The target is glycerate kinase.

Target sequence: MFDDVMKKIADFLENTPKDIYEFSIWLEDTLVDDYDAMAAEQPRATYLLGQEVPDICASAEPGMKAEEVAEFKRQLKVEYDKALLFVV

Starting binder sequence: NDEIEILKMTIDFYIKLLEFYKKFLEELKEELEEIEEEEEEEDEEDEEEREEKKARLIKKIERLEEKIDRVEKQLAKAIEKLEEVEEED

Predicted complex (target, then binder):
């Protein structure tokens, strides 16, 4: 579960779709619904994702401008990199 | 990876998420009230844009209320599981 989620975040950052809203919904829902399964695998990395990523996803809207998409990606990259430092 | 420690971090996550969602919900409801007040002061050309903004905001509020309900249920389950694990110790 955790590894699959991190791979999907990495793929998004490398190959960003035009409509980031669907990705943001999926990521937020995943952190809500699958948090316990992720935390069982990687407790600290998952906890760190949970601190900021829901806020980042909640800010997303359909039809965001390129500048807004770039900021979304920048924030997500920061949290992705932080979480990787605590993978066991 | 102590199960008790993991459950406590999970509970902390759900509590903080609920605090964020509830605060965000209040902000969205205030924004909706502001749009409704603006309806009295704006001309006809702005009405279509305002109605689209209002519709998006109403949907956002509804989705957020559903997420709050889901998180509250997940929190309750996590607390129950923590109590069960601590009782066995």
């Amino acid at each position: 579960m955790f590894d699959d989620v991190m791979k999907k975040i990495a793929d998004f950052l490398e190959n960003t779709p035009k409509d980031i809203y669907e990705f943001s919904i999926w990521l937020e829902d995943t952190l809500v619904d699958d948090y316990d399964a992720m935390a069982a695998e990687q407790p600290r990395a998952t906890y760190l994702l949970g601190q900021e990523v829901p806020d980042i996803c909640a800010s997303a809207e359909p039809g965001m401008k390129a500048e807004e998409v770039a900021e979304f990606k920048r924030q997500l990259k920061v949290e992705y990199d932080k979480a990787l430092l605590f993978v066991v | 990876n102590d199960e008790i420690e993991i459950l406590k971090m999970t509970i902390d996550f759900y509590i903080k998420l609920l605090e964020f969602y509830k605060k965000f919900l209040e902000e969205l409801k205030e924004e909706l009230e502001e749009i409704e007040e603006e309806e009295e002061e704006e001309d006809e050309e702005d009405e279509e844009e305002r109605e689209e903004k209002k519709a998006r905001l109403i949907k956002k509020i509804e989705r957020l209320e559903e997420k709050i309900d889901r998180v509250e249920k997940q929190l309750a389950k996590a607390i129950e599981k923590l109590e069960e694990v601590e009782e066995e110790d």

The structures and outcomes below are computed, so every effect on binding is a plausible prediction rather than a measurement.

## Trial 1: Y21F+R56Y

Binder Y21 hydrogen-bonds to target E28, while R56 has no steady partner. The pair of swaps ranks higher and becomes the working design. F21 rests against target E28 and V32, and Y56 against loop residue P62. Both rings probably bury nonpolar surface, though neither can be credited alone.

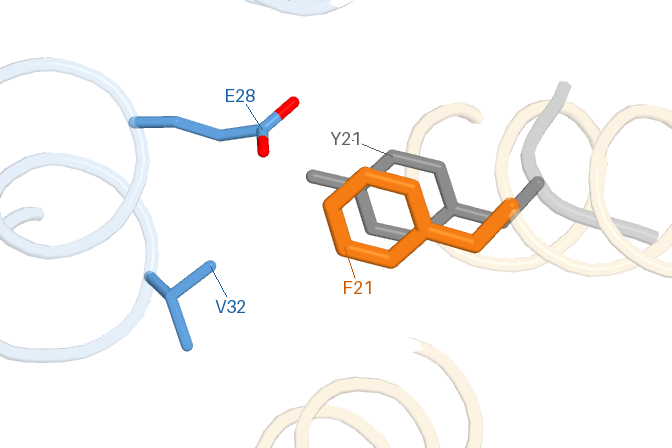
Y21F beside target E28 and V32, with the old side chain gray, the new one orange and target residues blue. In every panel, a dashed line is a polar contact in that particular model; the text goes by what most predictions agree on, which may be fewer bonds.

## Trial 2: Y14M+Y56L

Binder Y14 lies against target Y35, and Y56 against P62. The variant ranks far lower and is dropped. L56 still reaches P62, but M14 leaves Y35 and only grazes target D36. Losing the contact between the two tyrosines is a plausible cost.

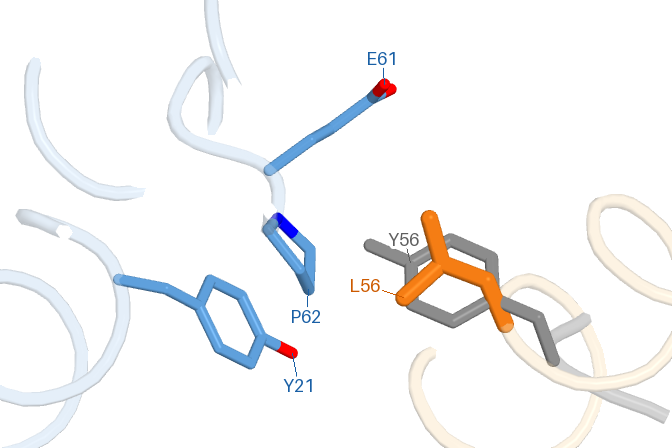
Y56L near target Y21, E61 and P62.

## Trial 3: F13V+F21R

Binder F13 covers target L31, Y35 and G50, and F21 touches E28 and V32. These swaps rank far lower. V13 exchanges target L31 for Y47, while R21 leaves V32 and forms salt bridges with E28 and D55. The new charge pairs apparently cannot replace the nonpolar cover of the rings.

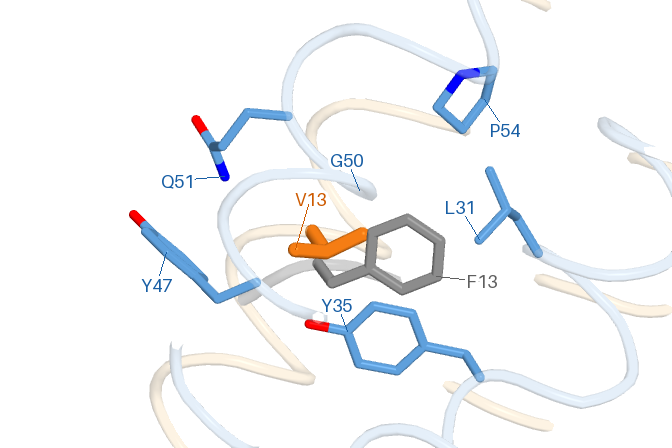
F13V among target L31, Y35, Y47, G50, Q51 and P54.

## Trial 4: E5R+M9W

On the binder's first helix, E5 forms a salt bridge with target R44, and M9 contacts P43 and Y47. The design ranks lower. R5 has no lasting contact, and W9 adds R44 to the methionine's partners. Placing a positive charge near R44 may hurt, as may the bulk of tryptophan.

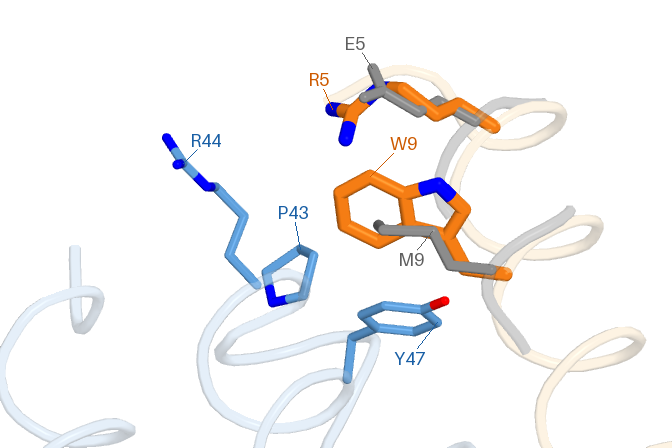
M9W and E5R near target P43, R44 and Y47.

## Trial 5: Y56F+R70Q

Binder Y56 touches target P62, while R70 bridges to D29 and D33 and leans on V32. The ranking is about the same, so the working design stays. F56 keeps P62 and adds target Y21; Q70 keeps V32 and hydrogen-bonds to D33. The hydroxyl and the positive charge both seem dispensable, unless their effects cancel.

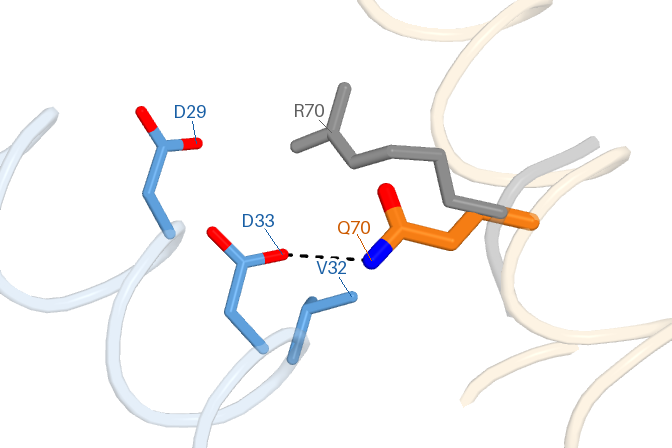
R70Q beside target D29, V32 and D33.

## Trial 6: F24D+L28K

Binder F24 touches target A58, and L28 makes no regular contact. The swaps leave the ranking essentially unchanged and are not kept. Neither D24 nor K28 engages the target, which suggests that the contact between F24 and A58 is peripheral.

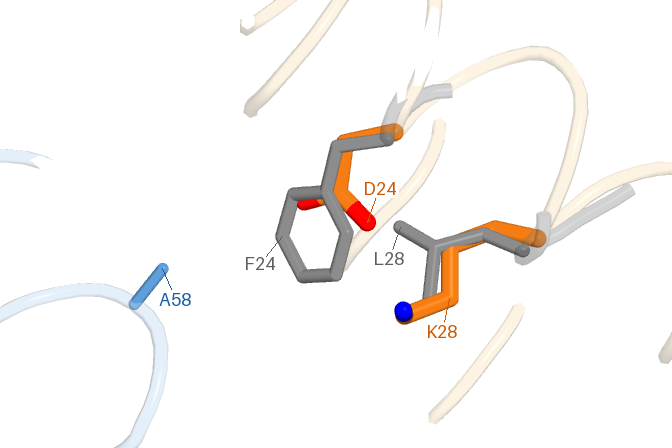
F24D and L28K, with target A58.

## Trial 7: L17W+R70M

Binder L17 sits on target P54, and R70 meets D29, V32 and D33. This variant ranks lower. W17 spreads across target E28, L31, V32, G50, V53 and P54, and hydrogen-bonds to the G50 backbone. M70 merely rests on D33. More contact is no guarantee of a better fit: tryptophan may crowd the site, or position 70 may need a polar tip.

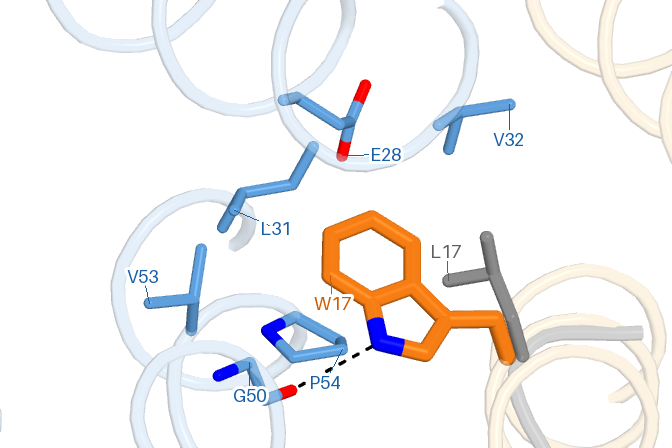
L17W among target E28, L31, V32, G50, V53 and P54.

## Trial 8: F13M+F20L

Binder F13 contacts target L31, Y35 and G50, while F20 lies over D55 and A58. The result ranks lower. M13 gives up L31 for Y47 and Q51, and L20 gives up A58 for P54. Both replacements are hydrophobic, so the broad, flat shape of phenylalanine probably matters at one or both sites.

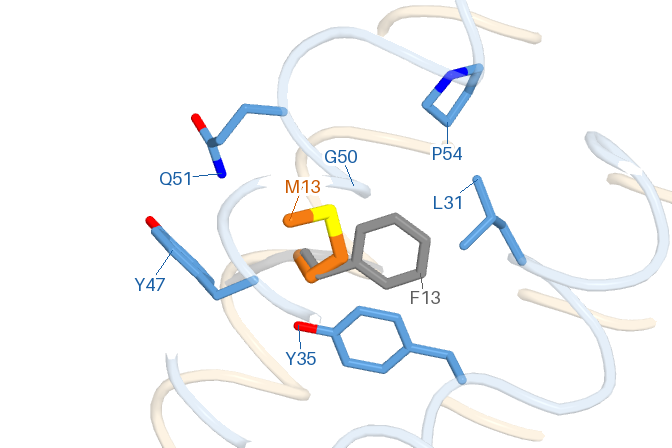
F13M among target L31, Y35, Y47, G50, Q51 and P54.

## Trial 9: Y14M+F20M

The binder rings replaced here are Y14, against target Y35, and F20, against D55 and A58. Together the methionines rank lower. M14 again just brushes D36, and M20 shifts from A58 to P54, as leucine did. Flexible chains seem to be poor substitutes for these rings, though their separate costs are unknown.

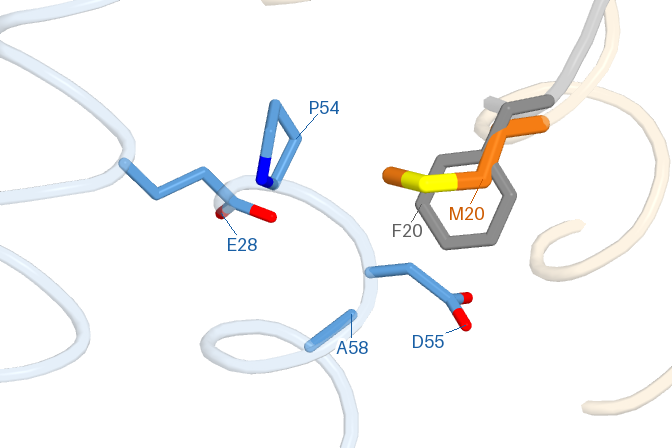
F20M near target E28, P54, D55 and A58.

## Trial 10: M9F+V71I

Binder M9 touches target P43 and Y47, and V71, on the second helix, touches V32. The design ranks lower. F9 retains only Y47. I71 keeps V32, but neighboring binder R70 loses its hold on D29 and V32. Extra bulk at either site may disturb a close fit.

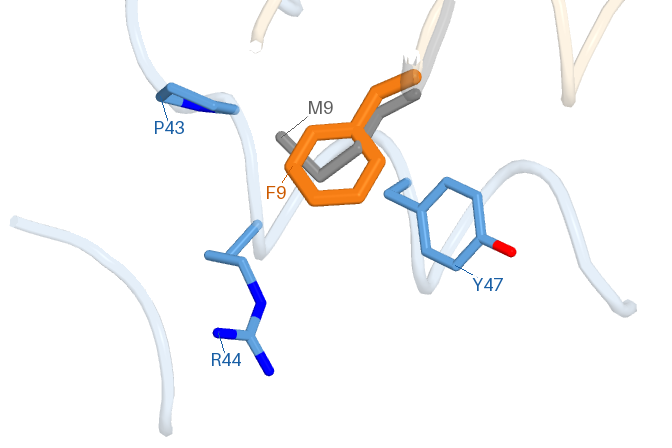
M9F near target P43, R44 and Y47.

## Trial 11: F13W+Y14V

Binder F13 and Y14 both lie against target Y35, with F13 also reaching L31 and G50. The pair ranks far lower. The model cannot place this binder with confidence, so there are no new contacts to interpret. Enlarging one side chain while shrinking its neighbor may spoil the fit around Y35.

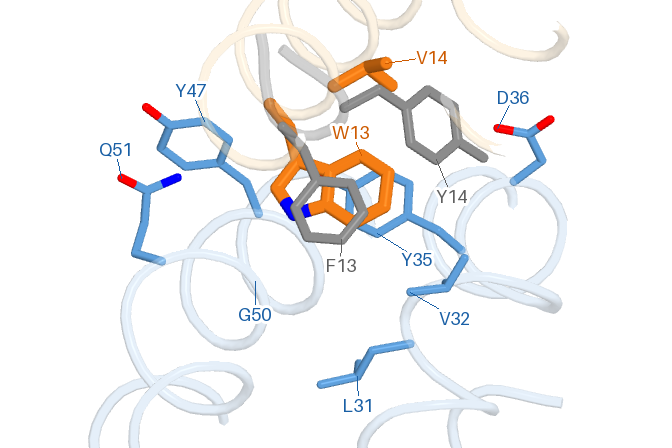
F13W and Y14V, with target L31, V32, Y35, D36, Y47, G50 and Q51.

## Trial 12: K67L+Q74K

Binder K67 forms a salt bridge with target E28 and touches V32, while Q74 only skims V32, D33 and D36. This combination ranks higher and becomes the working design. L67 lies against E28, and K74 bridges to D36 and hydrogen-bonds to the D33 backbone. Binder R63 now also pairs with target E28 and D29 and touches I25. The gain may come from better placement of positive charges along this acidic helix, from the leucine's packing, or from both.

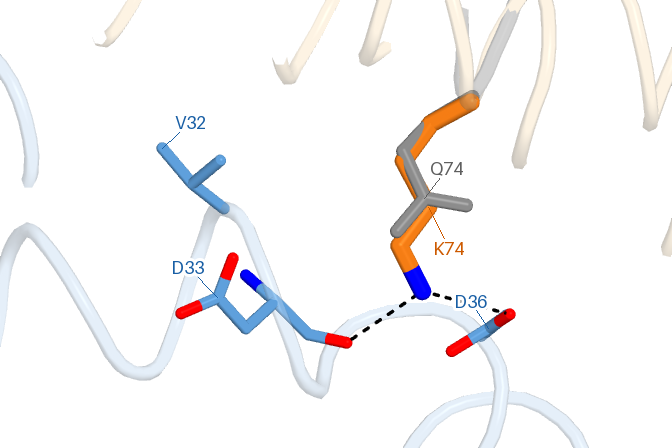
Q74K beside target V32, D33 and D36.

## Trial 13: M9E+T10V

In the new working design, binder M9 contacts target Y47, and T10 contacts Y35. The ranking holds about level, and the swaps are set aside. E9 keeps Y47 and hydrogen-bonds to Y35, while V10 touches Y35 and D36. These gains may be offset by binder D12 losing Y47 and F13 losing L31.

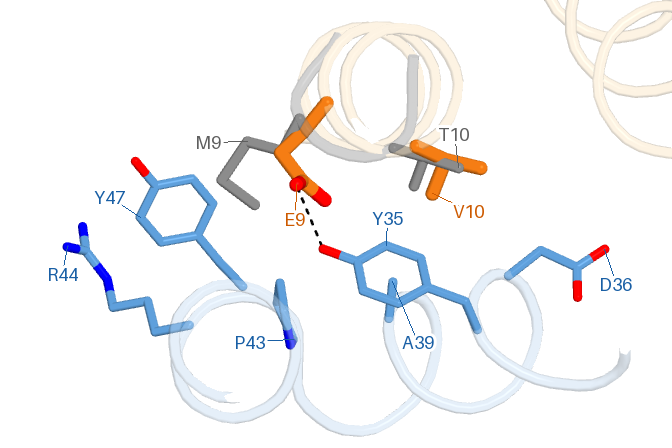
M9E and T10V near target Y35, D36, A39, P43, R44 and Y47.

## Trial 14: F20Y+V71W

Binder F20 covers target D55 and A58, and V71 sits against V32. The variant ranks far lower, and no reliable arrangement of the complex emerges. Tryptophan may be too large for the valine's place, although the added hydroxyl at position 20 could also contribute.

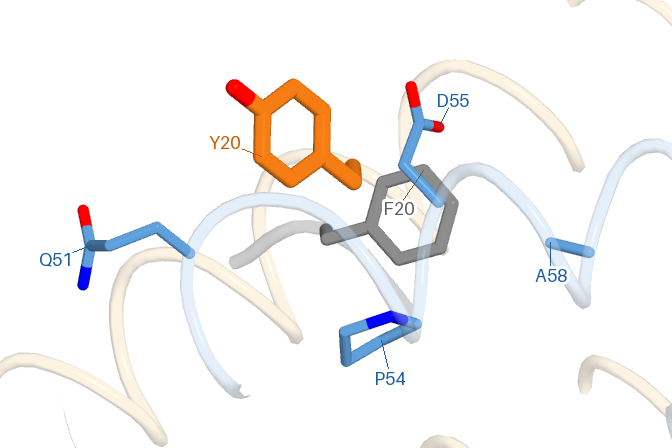
F20Y, with target Q51, P54, D55 and A58.

## Trial 15: E27K+E84A

Neither E27 nor E84 of the binder is in steady contact with the target. The design ranks about the same and is not adopted. K27 and A84 also stay clear of the interface, which probably explains why changing their charge matters so little.

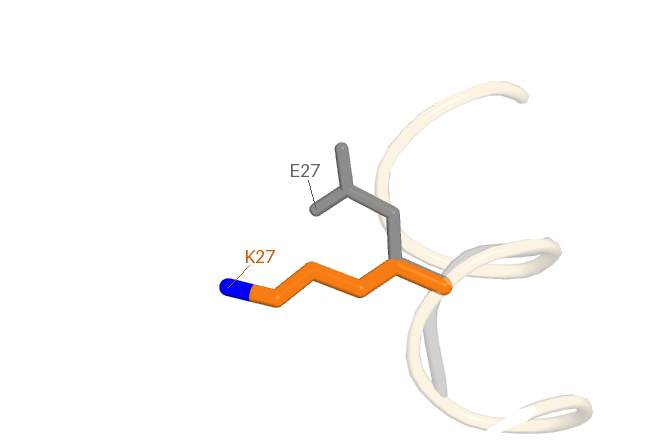
E27K, with no target residue close enough to draw.

## Trial 16: E5Y+K74Y

Binder E5 pairs with target R44, while K74 pairs with D36 and contacts D33. There is no real change in rank, and the working design stands. Y5 scarcely reaches R44, whereas Y74 lies on V32 and D33 and hydrogen-bonds to D33. Neither salt bridge looks essential, perhaps because the ring at position 74 compensates.

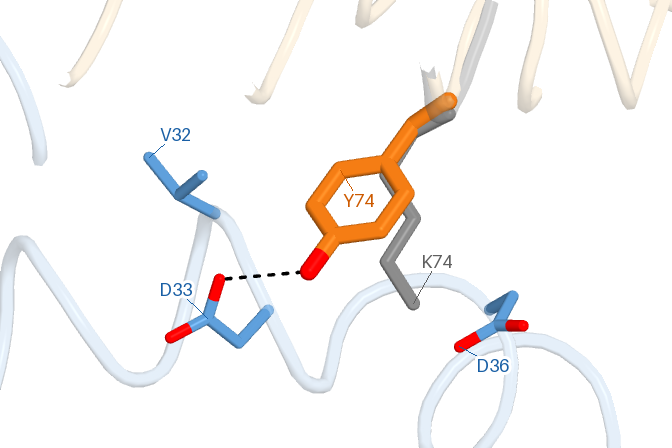
K74Y beside target V32, D33 and D36.

## Trial 17: F21G+R63E

Binder F21 touches target V32. R63 bridges to E28 and D29, rests on I25 and hydrogen-bonds to its backbone. The swaps rank far lower, leaving the binder's placement uncertain. Glycine removes the ring and can destabilize a helix, while glutamate would bring negative charge to an acidic patch. Either could account for the fall.

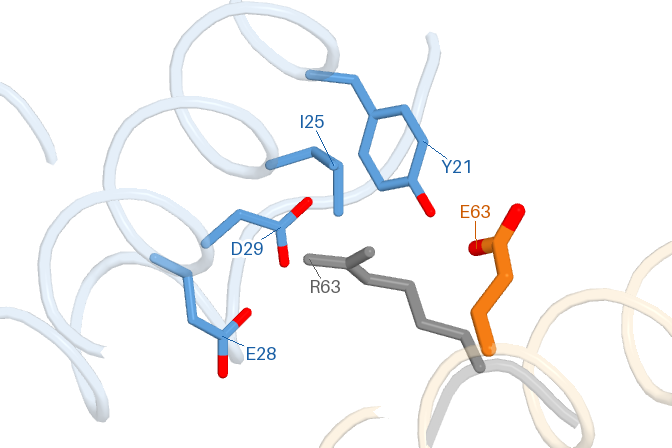
R63E, with target Y21, I25, E28 and D29.

## Trial 18: F21L+R70I

Binder F21 and R70 both touch target V32, and R70 also pairs with D29 and D33. This design ranks lower. L21 loses V32 and only grazes E28, while I70 keeps V32 without the salt bridges. Leucine may lack the ring's reach. Since glutamine was tolerated at position 70, any cost there more likely reflects lost polarity than lost charge alone.

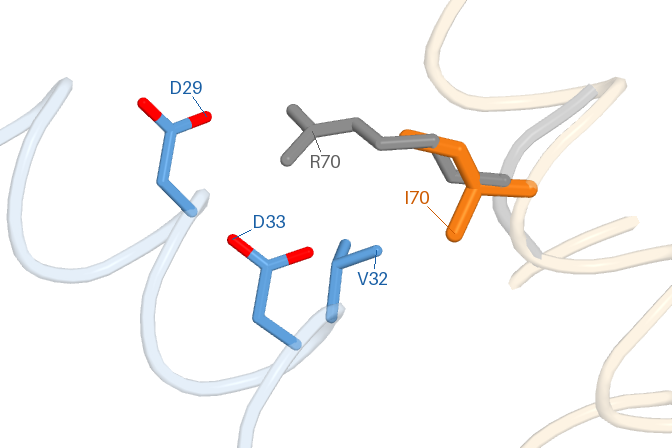
R70I beside target D29, V32 and D33.

## Trial 19: Y56V+K60V

Binder Y56 rests on target P62, and K60 is only just within reach of A58. The valines rank lower. Neither keeps a steady contact, so the loss of packing on P62 is a likely cause, although valine's poor suitability for helices may add to it.

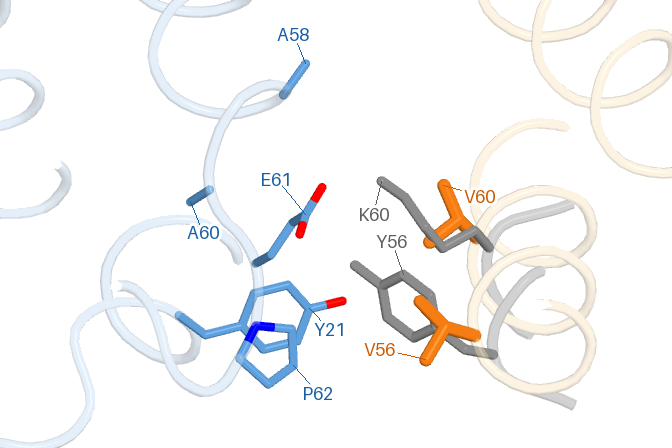
Y56V and K60V near target Y21, A58, A60, E61 and P62.

## What the target wants

The best design is the working design from trial 12, carrying Y21F+R56Y+K67L+Q74K. It ranks far higher than the start, and its interface is predicted with confidence.

Final binder sequence: NDEIEILKMTIDFYIKLLEFFKKFLEELKEELEEIEEEEEEEDEEDEEEREEKKAYLIKKIERLEELIDRVEKKLAKAIEKLEEVEEED

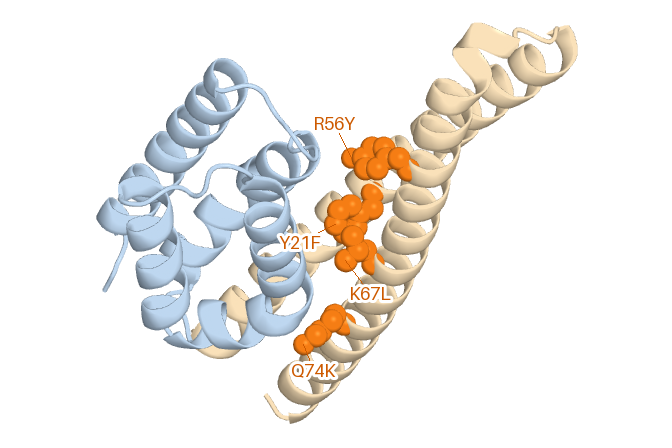
The whole final complex, with the target pale blue, the binder pale orange and the side chains that differ from the start as orange spheres.

Because the swaps came in pairs, preferences at single positions are inferences. On the binder's first helix, the predictions favor aromatic rings: F13 against target L31, Y35 and G50, Y14 near Y35, F20 over D55 and A58, and F21 on V32. They favor moderate size at binder position 9, beside target Y47, and position 17, on P54.

On the second helix, they favor tyrosine or phenylalanine at position 56 against target P62, leucine at 67 against E28, and a small valine at 71 against V32. The target's acidic E28, D29, D33 and D36 are best met by positive or hydrogen-bonding binder side chains: arginine at 63, arginine or glutamine at 70, and lysine or tyrosine at 74. Binder positions 24, 27, 28 and 84 appear tolerant.

The predictions argue against replacing the central rings with smaller, flexible or charged side chains, and against tryptophan at binder positions 9, 13, 17 or 71. They also disfavor a purely nonpolar residue at 70, and charges that match nearby target residues, such as arginine at 5 or glutamate at 63.